A phenylalanine on one of the target's helices marks this site, with several binder side chains gathered around it. The target is an OBG-type G domain-containing protein from the Microgenomates group, possibly a single domain of it. A 65-residue minibinder pairs its first strand with a target strand and lays a helix on either side, its second helix covering the phenylalanine.

Target sequence: MPHVEKTEILIHCIDAAAENPKKIYETVRNEFKQFNPLLLNKLEIILITKTDLVSEKKLKEIIPILKKIKKEVLTYSLYNQESIAVLKQKIKDSLKAKA

Starting binder: QRRDRDGRRAILISARGMSEEAAERLRRHLEEDLGDVDILVALAADGSTDPRSFRAALRRLLRPQ

Co-folded model of the target and the binder:
């Protein structure tokens, strides 16, 4: 079973339909803190998921809220190949920077 | 390779609020192109909203200390 020290990147998924995405974000951050505070120092990508299930208006509301956290924010949908490619490239770039 | 499973780098996906199927598809997408890292997925059992369910998922994936 891997140790927290081997974890290099956190991908924090938040559903695009979330009513209070900042509260959800903070709830999960508190769970990381209680589990092992070293997780709070890992490189974190906020991934807004299921973007295909929400209106453009909802998406334009949630992105700025999460961007105020000052972490990388990406969107993701299983049906959008570009979103998958962008995520993979960001992860690859981040892993190279840590080598 | 000199690195074995104990030496592998890891990525943790906090998949709270995702279906099991969607989380597995995300894991597979990443695993195909990132074959030298472990992809760990923390998913709350049964879609539970209880934060303790998510914490239990973290304990199953990682050592706490």

All structures and binding changes here are computed from a model of each variant's interface, and none is measured. Each mutant is built on and compared with the working design, the best one so far.

The first mutant combines A10L, A15D, A22K and L30E. Binder Ala10 pairs its backbone with target Lys6 and Glu8, Ala15 and Ala22 graze the target, and Leu30 rests against target Leu87 and Ile91. The result is a large predicted loss. No reliable binding arrangement emerges. Placing glutamate against a hydrophobic patch is a plausible cause, though it is not tested alone.

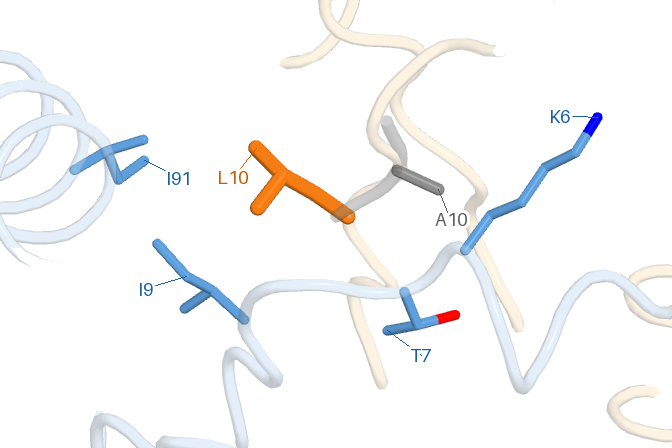
A10L, with the old side chain in gray, the new one in orange, and target Lys6, Thr7, Ile9 and Ile91 in blue. Throughout, dashed lines are the polar contacts of just the one model drawn; the text counts only contacts that most of the models share.

A22D and P64G replace an alanine that brushes target Leu78 and a loop proline that lies against target Phe35. Predicted binding is essentially unchanged. Binder Asp22 forms a salt bridge with target Lys50, while Gly64 hardly reaches the phenylalanine, so the effects may cancel. Neither substitution is kept.

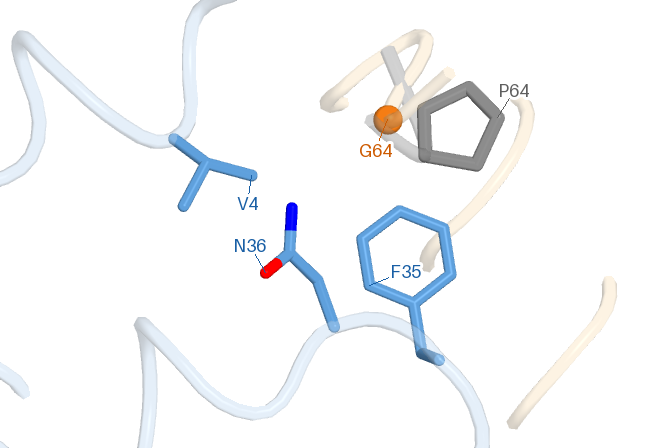
P64G beside target Val4, Phe35 and Asn36.

A10I and R55I alter the strand alanine paired with target Lys6 and Glu8, and a second-helix arginine that forms a salt bridge with target Glu31 and a hydrogen bond with Gln34. The pair is predicted to improve binding and enters the working design. Binder Ile10 meets target Pro2, Lys6 and Thr7, while Ile55 lies against target Glu31, Gln34 and Phe35. Added nonpolar contact at either position may outweigh the lost polar bonds.

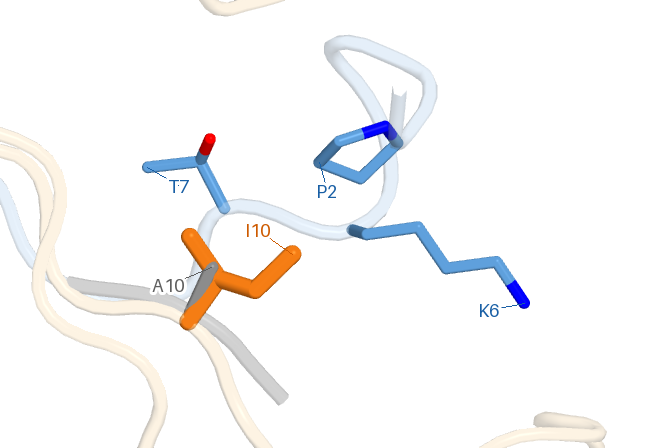
A10I with target Pro2, Lys6 and Thr7.

The next mutant carries D4Y, R9K, L12K and L26F. Binder Asp4 has no lasting contact, Arg9 engages target Glu8 and Leu95, Leu12 in the paired strand touches target Leu10 and Leu39, and Leu26 meets target Leu47 and Tyr76. Predicted binding is sharply reduced. The complex cannot be modelled with confidence, so contacts offer no explanation, although lysine at position 12 would probably suit its nonpolar neighbours poorly.

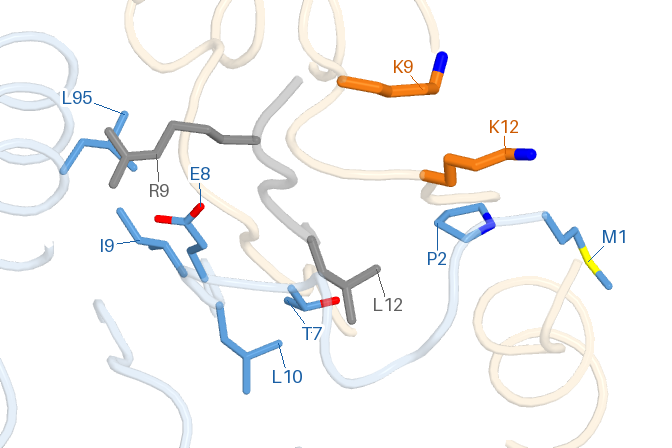
L12K and R9K, overlaid on the earlier design's pose, near target Thr7, Glu8, Ile9, Leu10 and Leu95.

D4I and R63E change the binder's two ends, where Asp4 lacks a steady partner and Arg63 lies along target residues Met1 to Val4. This mutant is a better predicted binder and becomes the working design. Binder Ile4 reaches target His3, Glu63 touches target Met1 and Phe35, and Leu62 adds contact with target His3 and Leu39. Closer packing around the target's N-terminus may be responsible.

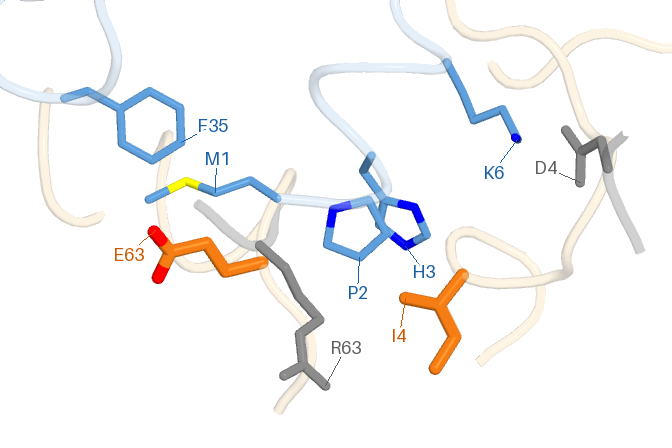
R63E and D4I with target Met1, Pro2, His3, Lys6 and Phe35.

I10Q, R16H, H29K and R59L come together. Binder Ile10 sits against target His3, Lys6 and Thr7, Arg16 pairs with target Glu31, His29 hydrogen-bonds to target Tyr76, and Arg59 leans on target Phe35. The set is predicted to impair binding severely. Binder Gln10 gains hydrogen bonds and Leu59 keeps the phenylalanine contact, but the salt bridge to target Glu31 and the bond to Tyr76 disappear. The cost may be spread over several positions.

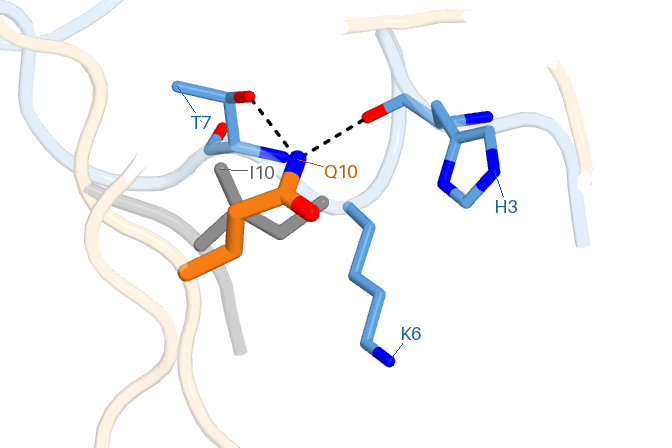
I10Q among target His3, Lys6 and Thr7.

Another mutant joins R8N, I10W, S14V and L62E. Binder Arg8 skims target Lys6, Ile10 touches target His3, Lys6 and Thr7, Ser14 meets target His12 and Phe32, and Leu62 nestles among target His3, Val4, Phe35 and Leu39. It is expected to be a weaker binder. Val14 preserves the serine's contacts, but Trp10 loses target Thr7 and Glu62 loses target His3 and Leu39. Excess bulk at 10 and charge at 62 are both plausible causes.

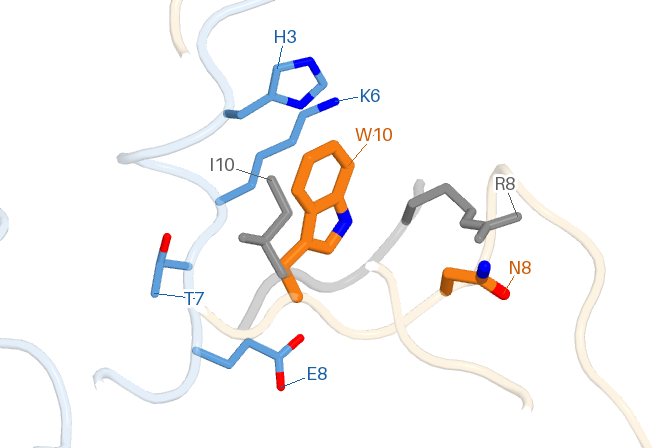
I10W and R8N alongside target His3, Lys6, Thr7 and Glu8.

D6P and L58K replace a loop aspartate just within reach of target Lys6 and a helix leucine seated on target Phe32 and Phe35. A large predicted loss follows. Neither new residue holds a steady contact, and binder Arg16 and Pro51 no longer pack against target Glu31. Removing the leucine from the aromatic pair is the likelier cause, though proline may also distort the loop.

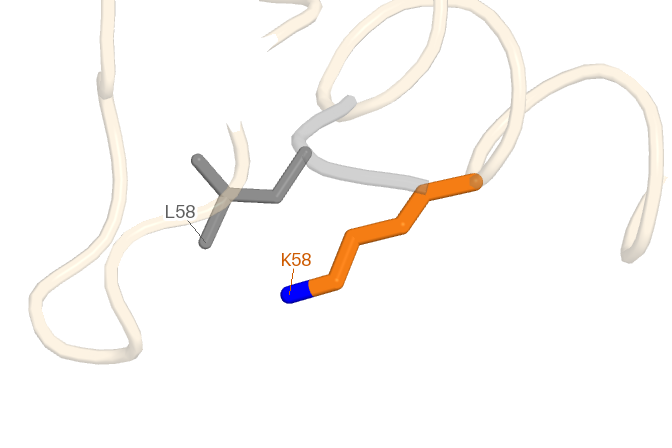
L58K, with the old binder overlaid on the new pose and no target residue near enough to draw.

S14A, H29L, L34F and P51S span the interface. Binder Ser14 touches target His12 and Phe32, His29 bonds to target Tyr76, Leu34 meets target Ile91 and Lys92, and Pro51 rests on target Glu31. Predicted binding is improved, and all four are carried forward. Leu29 lies against target Tyr76, Ile84 and Lys88, while Phe34 extends to target Lys88 and Leu95. Ser51 hydrogen-bonds to target Glu31, and Ala14 maintains the strand pairing. Fuller nonpolar coverage of the target's C-terminal helix may contribute, but no substitution is isolated.

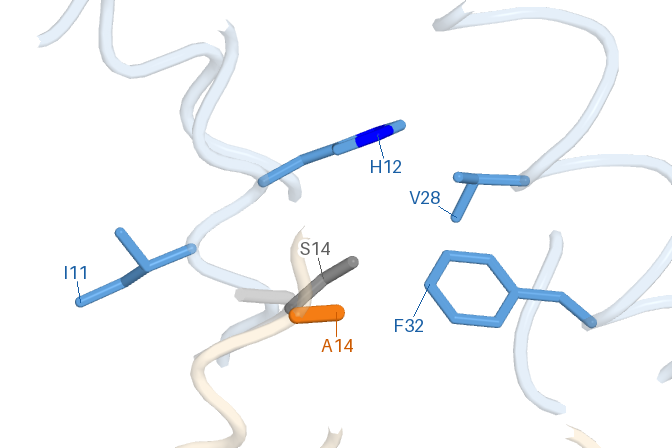
S14A with target Ile11, His12, Val28 and Phe32.

L12Q and G35P affect the strand leucine that contacts target Leu10 and a loop glycine with no regular partner. The mutant is a poorer predicted binder. Binder Gln12 retains the leucine's contacts and Pro35 makes none, so the contacts do not explain the result. A partly buried amide or a strained loop could.

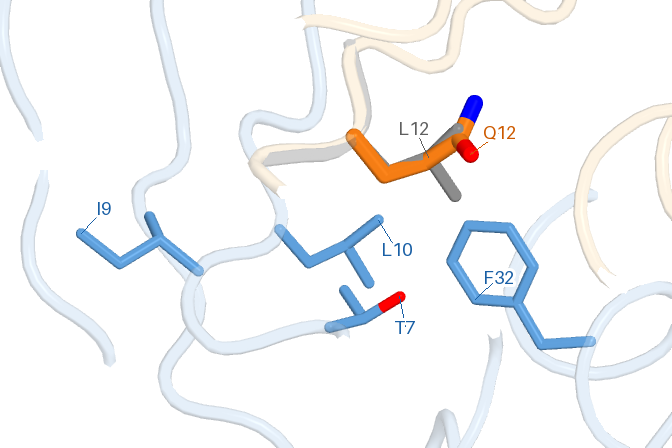
L12Q near target Thr7, Ile9, Leu10 and Phe32.

I11V, L12S, R16K and L58I follow. Binder Ile11 lies against target Ile9 and Ile11, Leu12 against target Leu10, Arg16 against target Thr27 and Glu31, and Leu58 against target Phe32 and Phe35. Predicted binding falls steeply. The three conservative replacements keep similar partners, whereas binder Ser12 gives up target Leu10 and hydrogen-bonds to Thr7. Reduced hydrophobic bulk along the strand is a reasonable explanation.

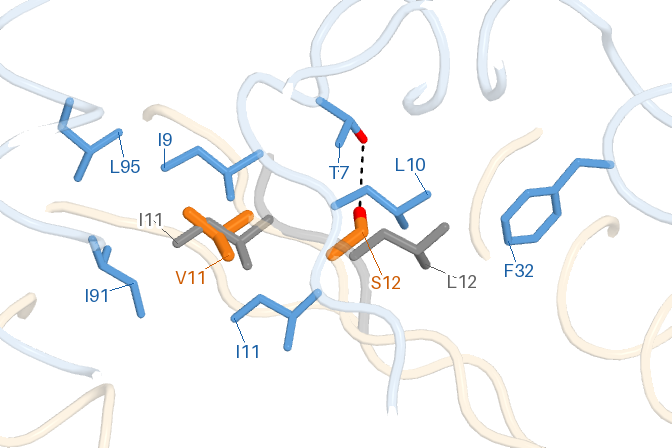
L12S and I11V with target Thr7, Ile9, Leu10, Ile11 and Phe32.

The next set is F34H, L58R, L61F and L62A. Binder Phe34 covers target Lys88, Ile91, Lys92 and Leu95, Leu58 and Leu62 flank target Phe35, and Leu61 grazes target His3. This is expected to be a much weaker binder. His34 keeps only target Ile91, Arg58 keeps only target Phe35, and positions 61 and 62 have no steady contact. The loss probably reflects thinner packing on both sides of the strand.

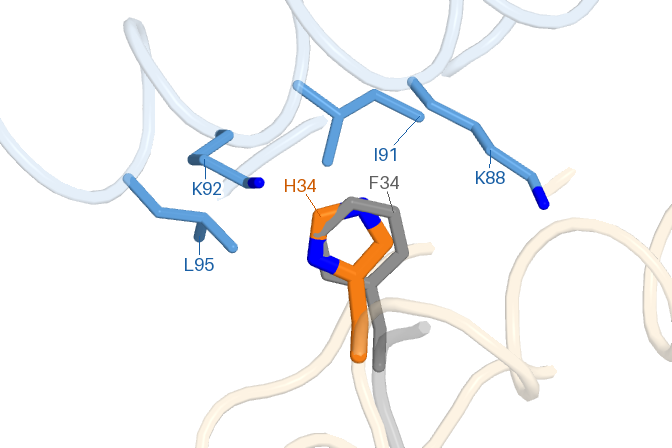
F34H facing target Lys88, Ile91, Lys92 and Leu95.

R8L and L12Y replace the loop arginine that brushes target Lys6 and the strand leucine on target Leu10. Together they are predicted to impair binding greatly. Binder Leu8 settles against target Lys6, and Tyr12 reaches target Thr7 while binder Ile10 loses it. The ring may crowd the strand, but removing the arginine could also matter.

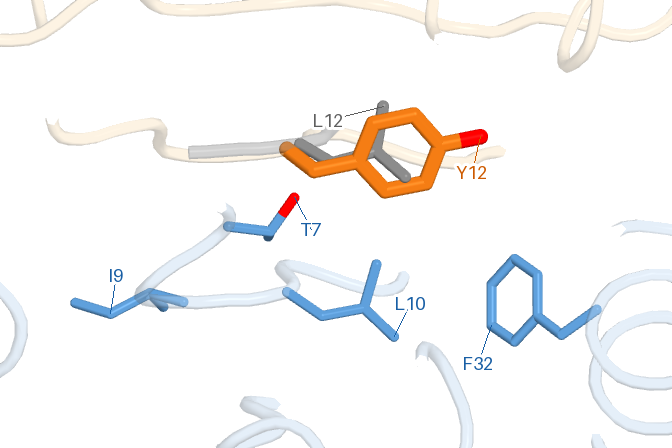
L12Y beside target Thr7, Ile9, Leu10 and Phe32.

R8L is next paired with L62Y. Binder Arg8 lightly contacts target Lys6, and Leu62 sits among target His3, Val4, Phe35 and Leu39. The predicted loss is large. The binder shifts, with Leu8 against target Thr7, Ile9 and Leu95, Arg9 parted from target Leu95, and Tyr62 hydrogen-bonded to target Glu8. The new leucine may draw the loop into a less favorable arrangement.

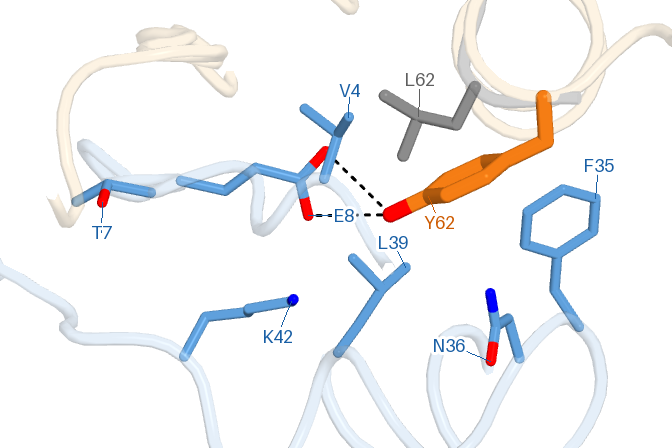
L62Y with target Val4, Thr7, Glu8, Phe35 and Leu39.

I11V and L12Q change adjacent strand residues, the first touching target Ile9 and Ile11 and the second target Leu10. Predicted binding is greatly reduced. Both new residues keep those partners, although binder Ile10 loses its backbone bond to target Lys6. The drop exceeds that for L12Q with G35P, which hints that shortening binder Ile11 has a cost of its own.

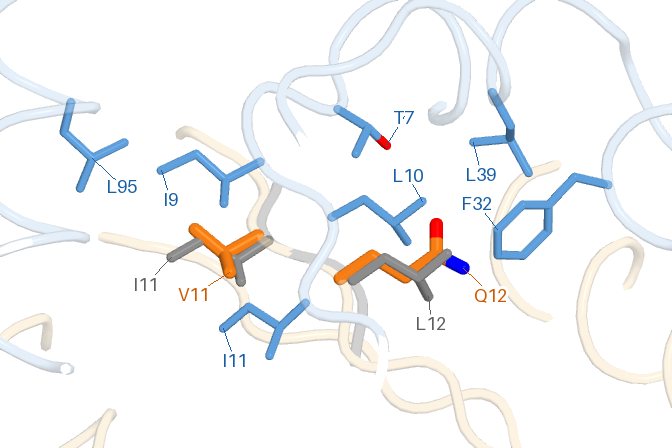
L12Q and I11V near target Ile9, Leu10, Ile11, Phe32 and Leu39.

S53E and L62Y alter a helix serine with no stable contact and the leucine surrounded by target His3, Val4, Phe35 and Leu39. Predicted binding stays about the same, and the working design is retained. Binder Tyr62 keeps all of these partners except Leu39 and hydrogen-bonds to target Thr7. Tyrosine therefore seems tolerated, pointing to R8L, alone or in combination, as the source of the loss when those two were paired.

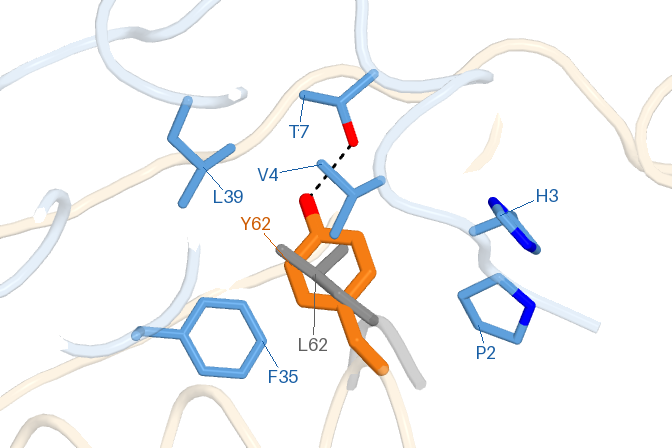
L62Y among target His3, Val4, Thr7, Phe35 and Leu39.

L12M, D33A, I55Y and R59L are introduced together. Binder Leu12 touches target Leu10, Asp33 forms a salt bridge with target Lys88, Ile55 meets target Gln34 and Phe35, and Arg59 also meets that phenylalanine. The outcome is a predicted loss. Met12 adds contact with target Leu39, but the salt bridge is gone, Tyr55 misses target Gln34, and Leu59 disengages. These deficits may outweigh anything methionine offers.

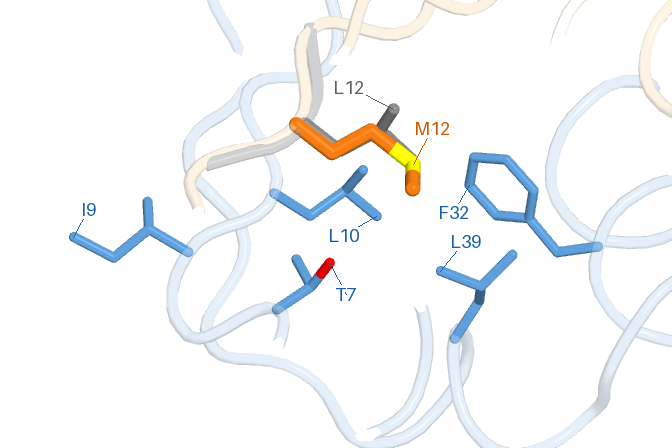
L12M with target Thr7, Ile9, Leu10, Phe32 and Leu39.

L12R and L29V replace the strand leucine on target Leu10 and the first-helix leucine on target Tyr76, Ile84 and Lys88. The mutant is a far poorer predicted binder. Binder Arg12 hydrogen-bonds to target His3 and Thr7, while Val29 retains only a backbone hydrogen bond with target Lys88. Valine appears too short, and the arginine's bonds may not repay placing a charge in nonpolar surroundings.

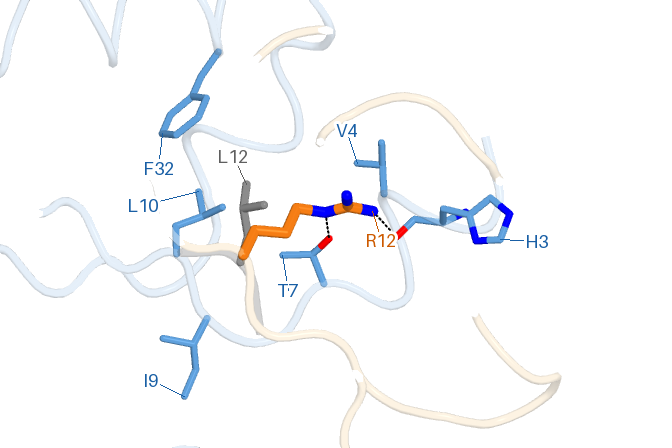
L12R alongside target His3, Thr7, Ile9, Leu10 and Phe32.

L58F and E63D change the helix leucine on target Phe32 and Phe35 and the loop glutamate that also touches Phe35. They are predicted to impair binding. Binder Phe58 keeps both aromatic partners and adds target Glu31, but binder Phe54 loses target Phe32 and Asp63 makes no steady contact. The larger ring may displace its neighbour, and aspartate may fall short of the target.

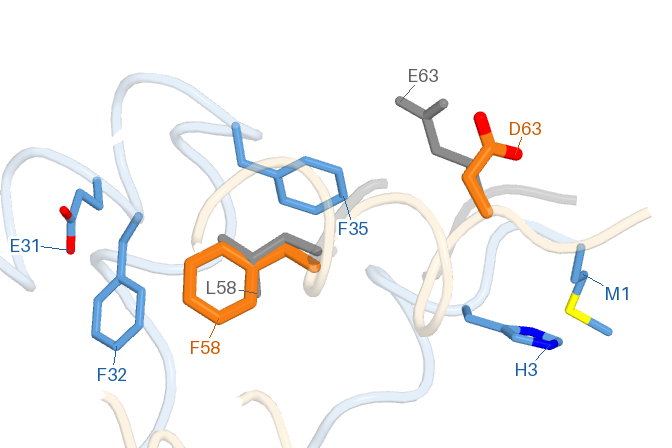
L58F and E63D with target Met1, His3, Glu31, Phe32 and Phe35.

The best design overall carries D4I, A10I, S14A, H29L, L34F, P51S, R55I and R63E. It is expected to be a much stronger binder than the starting design, and its interface is modelled with confidence.

Final binder: QRRIRDGRRIILIAARGMSEEAAERLRRLLEEDFGDVDILVALAADGSTDSRSFIAALRRLLEPQ

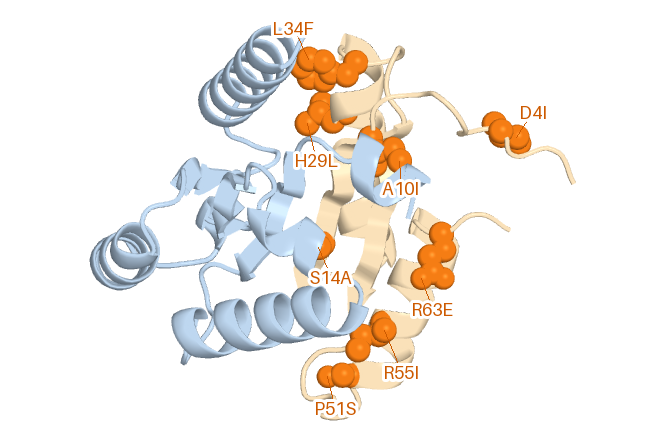
The final complex, with the target in pale blue, the binder in pale orange, and side chains that differ from the start as orange spheres.

The predictions favor a binder whose strand, through positions 10, 12 and 14, pairs with the target backbone from Lys6 to Cys13. The preferred binder side chains are isoleucine at 10 and 11, leucine at 12 and a small residue at 14. Every mutant that replaces Leu12 is a poorer predicted binder, although each also carries another substitution.

On one side of the strand, target Phe32 and Phe35 are best covered by nonpolar binder residues: Phe54, Ile55, Leu58 and Leu62, with tyrosine apparently acceptable at 62. On the other, binder Leu29, Leu30 and Phe34 supply hydrophobic bulk against target Tyr76 and the helix from Ile84 to Leu95. Polar contacts border these patches, linking binder Arg9 to target Glu8, binder Arg16 and Ser51 to target Glu31, and binder Glu32 and Asp33 to target Lys88.

As far as combined substitutions allow a judgment, the predictions argue against charges at binder positions 12, 30, 58 and 62, smaller side chains at 11, 29, 34 and 62, aromatic rings at 10, 12 and 58, and leucine at 8. They generally favor keeping well-fitted hydrophobic packing over exchanging it for new hydrogen bonds.